User: The target is the TonB C-terminal domain-containing protein from Aquimarina.

Target sequence: MQKTFLFTIVCVIINFTGNSQVHEEQEILLIKPTKKEQVYNNDMVDEKAIFKGGDSKLFKFYKNNSKFKIKDFEIPNKSTYFKLYIDCDGNVYSHKIIKSISVNHDKEVEKLVSLMPKWKPAKNNNKLVKVVLIDYITFQ

Starting nanobody, numbered sequentially: QVQLQESGGGLVQAGGSLRLSCAASGSISSPPQMTWYRQAPGKQREWVATMNFMGKTKYASSVEGRFTLSRDNAKNTVYLQMNSLKPEDTAVYYCNLSIKLDEYWGQGTQVTVSS

In silico complex, binder last:
Amino acid sequence: MQKTFLFTIVCVIINFTGNSQVHEEQEILLIKPTKKEQVYNNDMVDEKAIFKGGDSKLFKFYKNNSKFKIKDFEIPNKSTYFKLYIDCDGNVYSHKIIKSISVNHDKEVEKLVSLMPKWKPAKNNNKLVKVVLIDYITFQ
Amino acid sequence: QVQLQESGGGLVQAGGSLRLSCAASGSISSPPQMTWYRQAPGKQREWVATMNFMGKTKYASSVEGRFTLSRDNAKNTVYLQMNSLKPEDTAVYYCNLSIKLDEYWGQGTQVTVSS
């Protein structure tokens, strides 16, 4: 059978130092595939992941870095909706378009996500957690 | 689930004032966009005013300068201060809350302005 698995590290585990001795402890610990990673809904955690400076700064980030003009108001049939995935370090490590207006706007969202700085990470039960949230951009 | 409750409607003489409230209950994940609409009997629903998630406001030309939106984020409540009311403002006022892809409506509150 397999001797080694790739572990998916959850945020709680990352808080421990990696200097532990592993020789005998590996034999005691059953080596098995990491369980599914828990990604929390950012709306349901005790402390939300937040773009530093809040939603108004996030909007200014979009406005300042988008090649398309952006409206201040949500207009659903002119908005691109997407998920952002934020890890325990505050990195935006993935995104997913969930309602598209055009391929060009989708590519612009991809670019904007790639330019994002670290966010304040989320916490739940005093532990850093990964989260998903929905955002939108209204393009002209 | 989010539920909206409008209040503050009533009967007022022309030139008077009313303050409508739209209180949201339930889990609200982010500051919403809030919109007031109104509908008089036999007429189509009409946009009145919108506040976006940052608190920026826009008003229909028929109410601009007389109506003012405000928000209390701690209470998840949006207010529509209606001054210098006219008989033409008589309608059922509805609040609409938009949270990303989700949209919620209140049941409406009657505003009647007598001449």

Advisor: All structures and binding changes here come from a computer model's assessment of predicted interfaces, not from measurement.

User: In the binder's CDR2, T50 rests against target F73. What does T50->Y do?

Advisor: The modelled interaction gets much weaker, and no reliable pose emerges. A rigid aromatic ring may not fit where the small threonine meets F73.

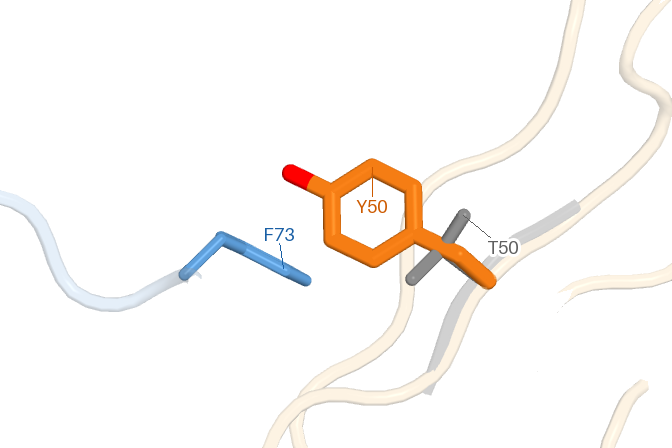
T50->Y overlaid on the earlier pose near F73, with the old side chain gray, the new one orange and target residues blue. Here and below, any dashes link polar atoms that lie close in one sampled model; the text follows the consensus of the predictions, so the two can differ.

User: Binder K58 also lies against target F73. How about K58->T?

Advisor: This candidate is a far poorer predicted binder, with no dependable placement. Lysine's long hydrocarbon stem can cover an aromatic ring, and threonine is probably too short to do so.

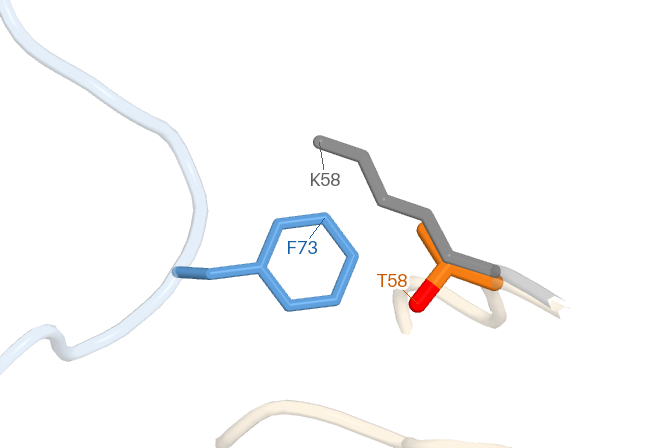
K58->T overlaid on the earlier pose, with target F73.

User: Binder K56 touches target D72 and F73, forming a salt bridge with D72. What about K56->M?

Advisor: It is predicted to diminish binding sharply, leaving the pose uncertain. Methionine keeps a long, flexible chain but has no charge, so losing the salt bridge is the likely cause.

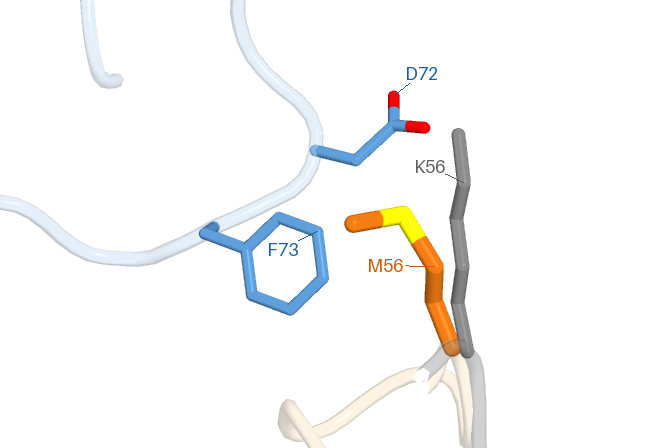
K56->M overlaid on the earlier pose, with target D72 and F73.

User: Binder T57 only grazes target F73. What happens with T57->L?

Advisor: Predicted binding weakens greatly, and the model cannot settle on a pose. So faint a contact doesn't explain that, though threonine may help CDR2 hold its shape.

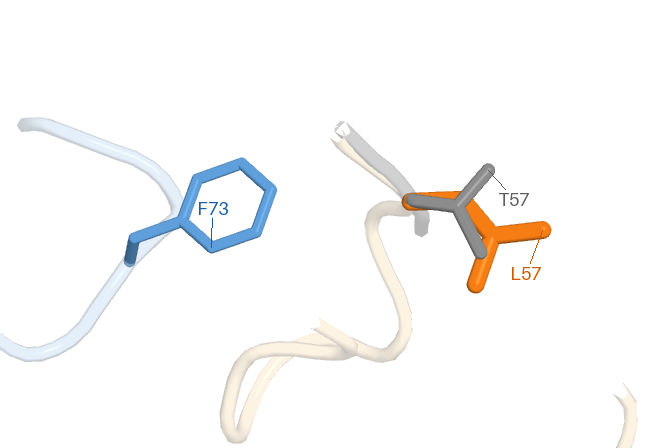
T57->L overlaid on the earlier pose, with target F73.

User: And K56->R, at the binder lysine that pairs with target D72 and leans on F73?

Advisor: The modelled interaction gets stronger, making this the current lead. R56 keeps the salt bridge and both packing contacts. Binder N52 gains a hydrogen bond to D72, although binder K58 now sits near the like-charged target K71. Arginine's broad, flat charged group may suit an aspartate beside an aromatic ring better than lysine's compact tip.

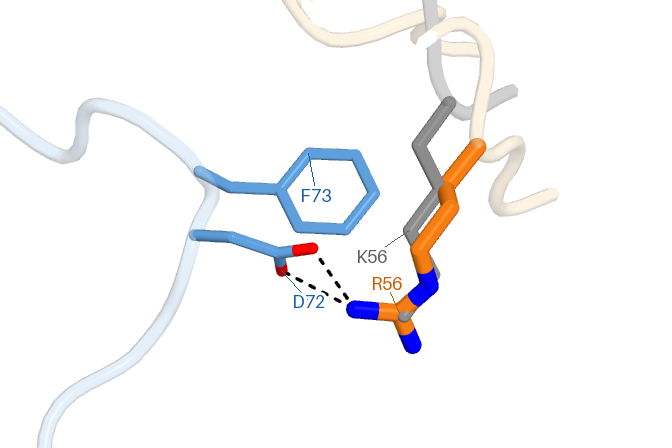
K56->R, with target D72 and F73.

User: Binder F53 sits against D55 and F59 on a target helix, while R56 holds D72 and F73. What about F53->H + R56->Q?

Advisor: Together they are predicted to weaken binding greatly, with no trustworthy pose. Glutamine cannot form the salt bridge, and histidine offers the helix a smaller, more polar ring. Either could be responsible.

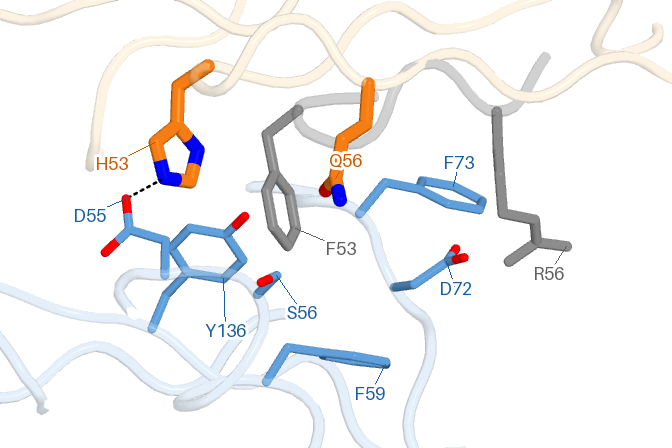
F53->H + R56->Q, with target D55, S56, F59, D72, F73 and Y136.

User: What if R56->V alone replaces the binder's link to D72 and F73?

Advisor: The result is a much poorer predicted binder whose placement is unclear. Valine is short and neutral, so it presumably gives up both the reach and the charge pairing.

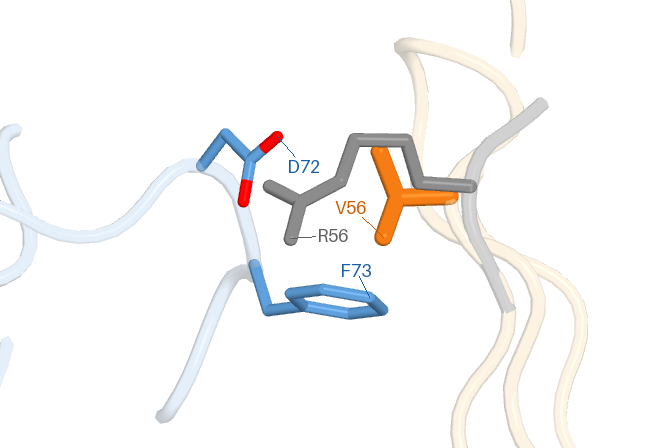
R56->V overlaid on the earlier pose, with target D72 and F73.

User: Binder N52 hydrogen-bonds to target D72, including its backbone, and both N52 and R56 touch D72 and F73. How does N52->D + R56->K fare?

Advisor: The modelled interaction gets far weaker and loses any dependable pose. Lysine supported a pose in the starting design, so suspicion falls on N52->D, though it isn't tested alone. Aspartate lacks asparagine's hydrogen-bond donor and would put a negative charge beside D72.

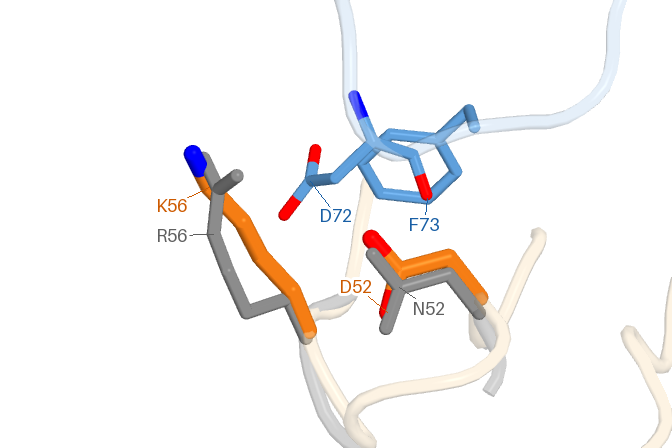
N52->D + R56->K overlaid on the earlier pose, with target D72 and F73.

User: What does R56->L do to the binder's hold on D72 and F73?

Advisor: Predicted binding falls steeply, with no reliable pose. Leucine could in principle pack against F73, but like methionine and valine it cannot pair with D72. Position 56 appears to need a positive charge.

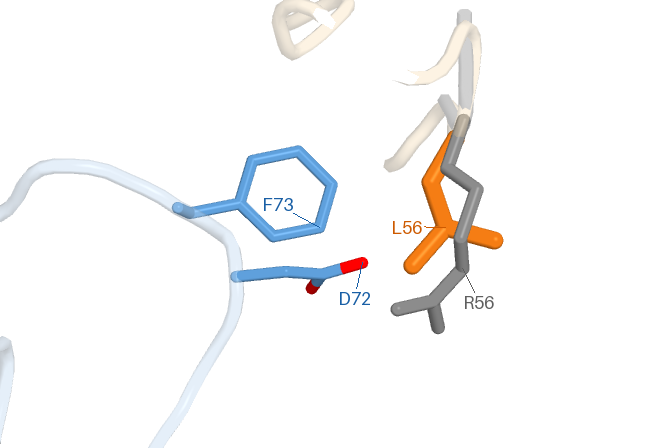
R56->L overlaid on the earlier pose, with target D72 and F73.

User: How about T50->F, at the binder threonine touching target F73?

Advisor: This is predicted to diminish binding greatly, and the pose is doubtful. Phenylalanine fares like tyrosine, which points to the ring rather than tyrosine's hydroxyl as the problem.

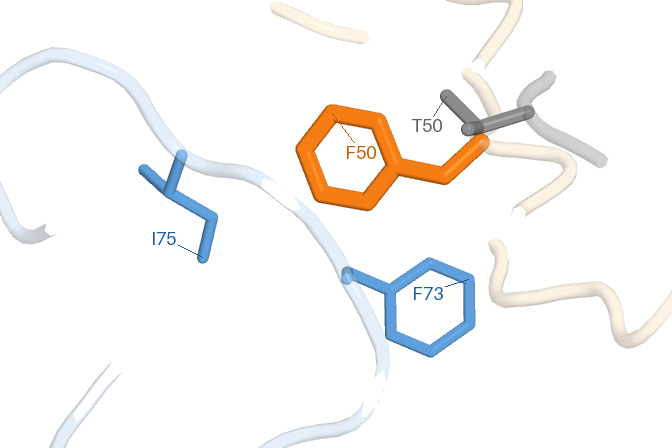
T50->F, with target F73 and I75.

User: In the current lead, M54 of CDR2 contacts target F59 and D72. What about M54->F?

Advisor: It makes a far poorer predicted binder, which the model cannot place with confidence. Flexible methionine may fit between the target's helix and loop in a way a stiff ring cannot.

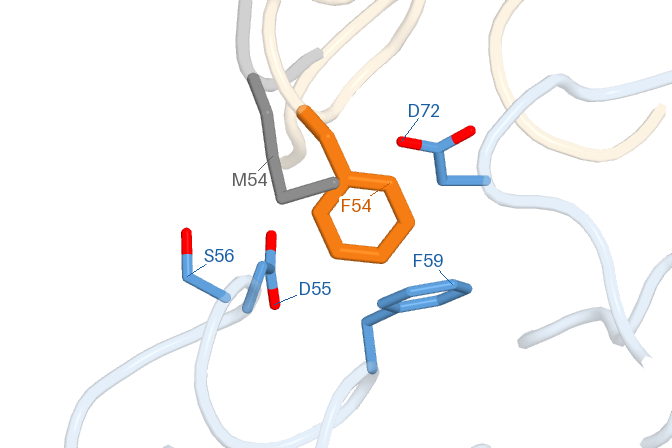
M54->F overlaid on the earlier pose, with target D55, S56, F59 and D72.

User: And M54->W, at that same contact with F59 and D72?

Advisor: The modelled interaction gets weaker, though less severely. W54 still touches F59 and D72 and also reaches target S56. Both aromatics trail methionine, consistent with a need for flexibility, but the contacts don't explain why the larger ring does less harm.

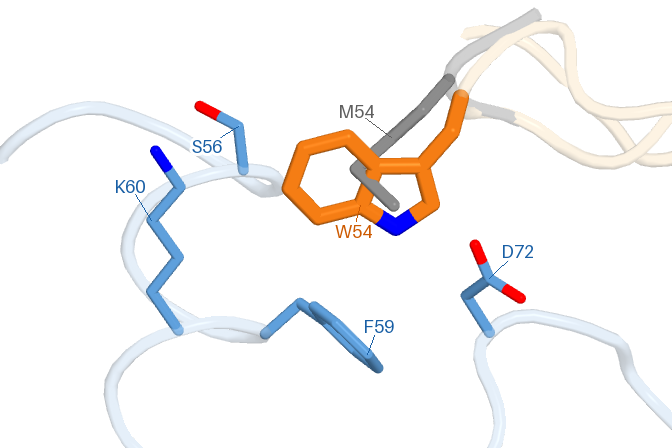
M54->W, with target S56, F59, K60 and D72.

User: In CDR3, binder L101 lies against Y81 and I98 on the target's strands. What does L101->M do?

Advisor: Predicted binding is essentially unchanged, so the current lead keeps leucine. M101 retains both contacts and adds a backbone hydrogen bond to target E74. Binder S29 also meets target K48, and binder K100 forms a salt bridge with target D55, without a net gain. This patch seems to accept either hydrophobic side chain.

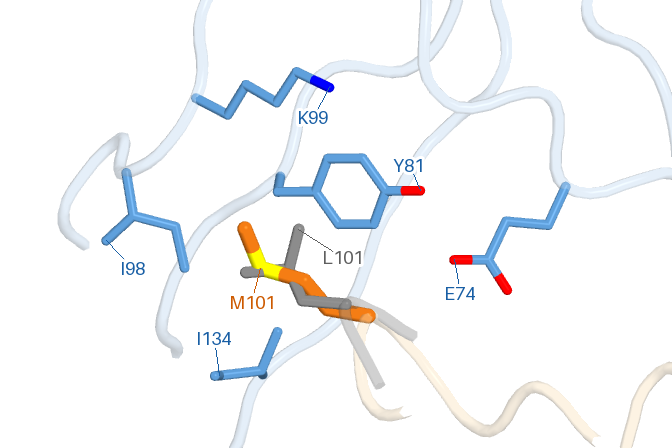
L101->M, with target E74, Y81, I98, K99 and I134.

User: In CDR1, binder P31 just brushes target D55. What happens with P31->K?

Advisor: It is predicted to boost binding greatly, and this candidate becomes the current lead. K31 packs against target D55 and Y136 and forms a salt bridge with D135. Lysine's length and charge probably let it use an acidic patch that proline hardly reaches. The gain comes even though binder N52 loses one hydrogen bond to D72 and F53 loses contact with F59.

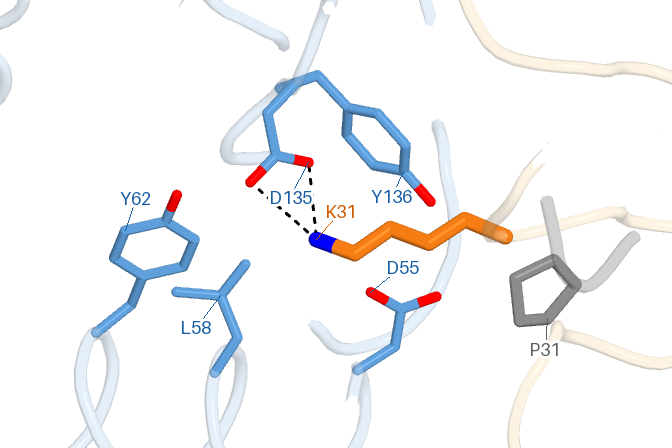
P31->K, with target D55, L58, Y62, D135 and Y136.

User: Binder S27, also in CDR1, has no lasting contact with the target. What about S27->H?

Advisor: The modelled interaction stays about the same, and serine is kept. H27 hydrogen-bonds to target K48 and the backbone of D43. These bonds may add little because they lie at the interface's edge, where water competes for them.

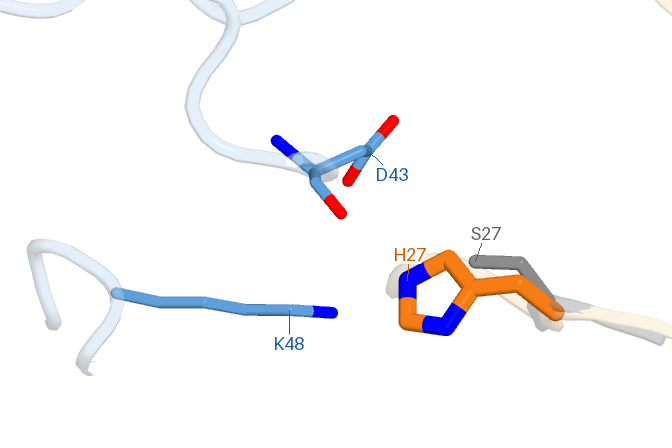
S27->H, with target D43 and K48.

User: Binder K31 touches target D55 and Y136 and pairs with D135. How does K31->L fare?

Advisor: Predicted binding weakens sharply. L31 makes no consistent target contact. Elsewhere, binder S29 shifts from target D43 to K48, M54 leaves S56, and K100 loses its hydrogen bond to the I134 backbone. The N52 bond to D72 and the F53 contact with F59 return but don't compensate. With both leucine and proline well behind lysine, a long, positive side chain seems to be what counts.

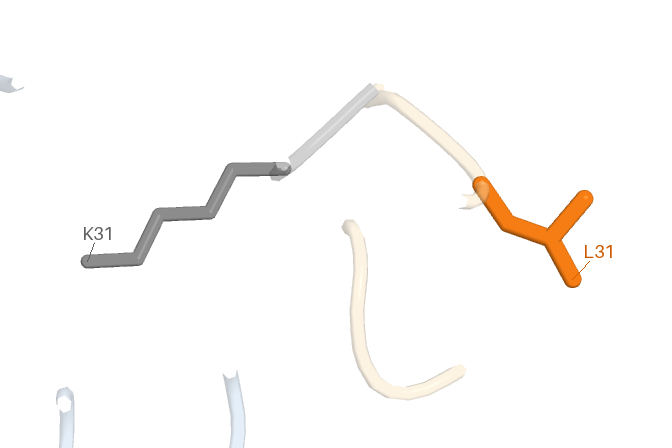
K31->L, with the earlier binder overlaid on the new pose and no target residue near enough to draw.

User: Binder T50 touches target F73, and S98 in CDR3 hydrogen-bonds to target E74. What about T50->R + S98->R?

Advisor: The pair is predicted to strengthen binding and becomes the current lead. R50 keeps the contact with F73, while R98 trades the hydrogen bond for packing against target E74 and P76. Neither shows a salt bridge, though extra positive charge may suit this acidic loop. Arginine is large but flexible, which may be why position 50 accepts it here and not the aromatic rings. Neither substitution is tested alone, so the credit can't be divided.

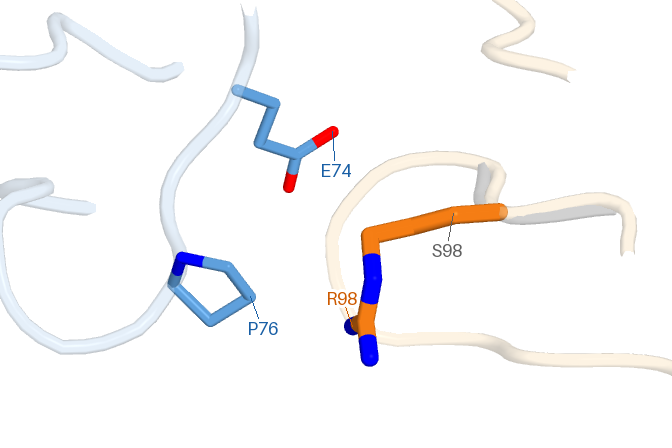
S98->R, with target E74 and P76.

User: Which design is best overall?

Advisor: That last candidate, carrying P31->K + T50->R + K56->R + S98->R. It is a far better predicted binder than the start, and its interface is modelled with confidence.

Final sequence: QVQLQESGGGLVQAGGSLRLSCAASGSISSKPQMTWYRQAPGKQREWVARMNFMGRTKYASSVEGRFTLSRDNAKNTVYLQMNSLKPEDTAVYYCNLRIKLDEYWGQGTQVTVSS

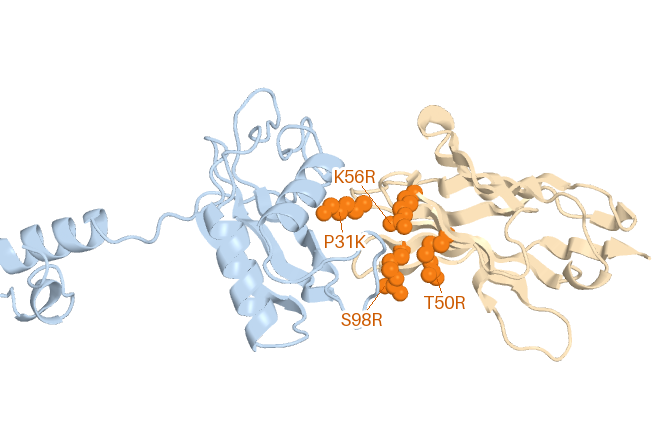
The whole final complex, with the target pale blue, the binder pale orange and side chains that differ from the start as orange spheres.

User: What does this target want from a binder?

Advisor: The predictions favor long, positive side chains at two acidic sites: lysine at binder position 31 for target D135, D55 and Y136, and arginine at 56 for D72 and F73. The target loop from D72 to P76 carries much of the interface. Around it, they favor keeping the binder's N52 as a hydrogen-bond donor, K58 against F73 and the flexible M54 between D72 and F59, with arginines at 50 and 98 supported as a pair.

In CDR3, leucine or methionine at 101 suits target Y81 and I98. The best design also retains Q33 against E74, F53 against D55 and K100 against Y81, I134 and Y136, though none is varied alone.

The predictions argue against neutral residues at 31 or 56, aromatic rings at 50 or 54, leucine at 57, threonine at 58 and probably a negative charge at 52. Extra hydrogen bonds from position 27 bring no expected benefit.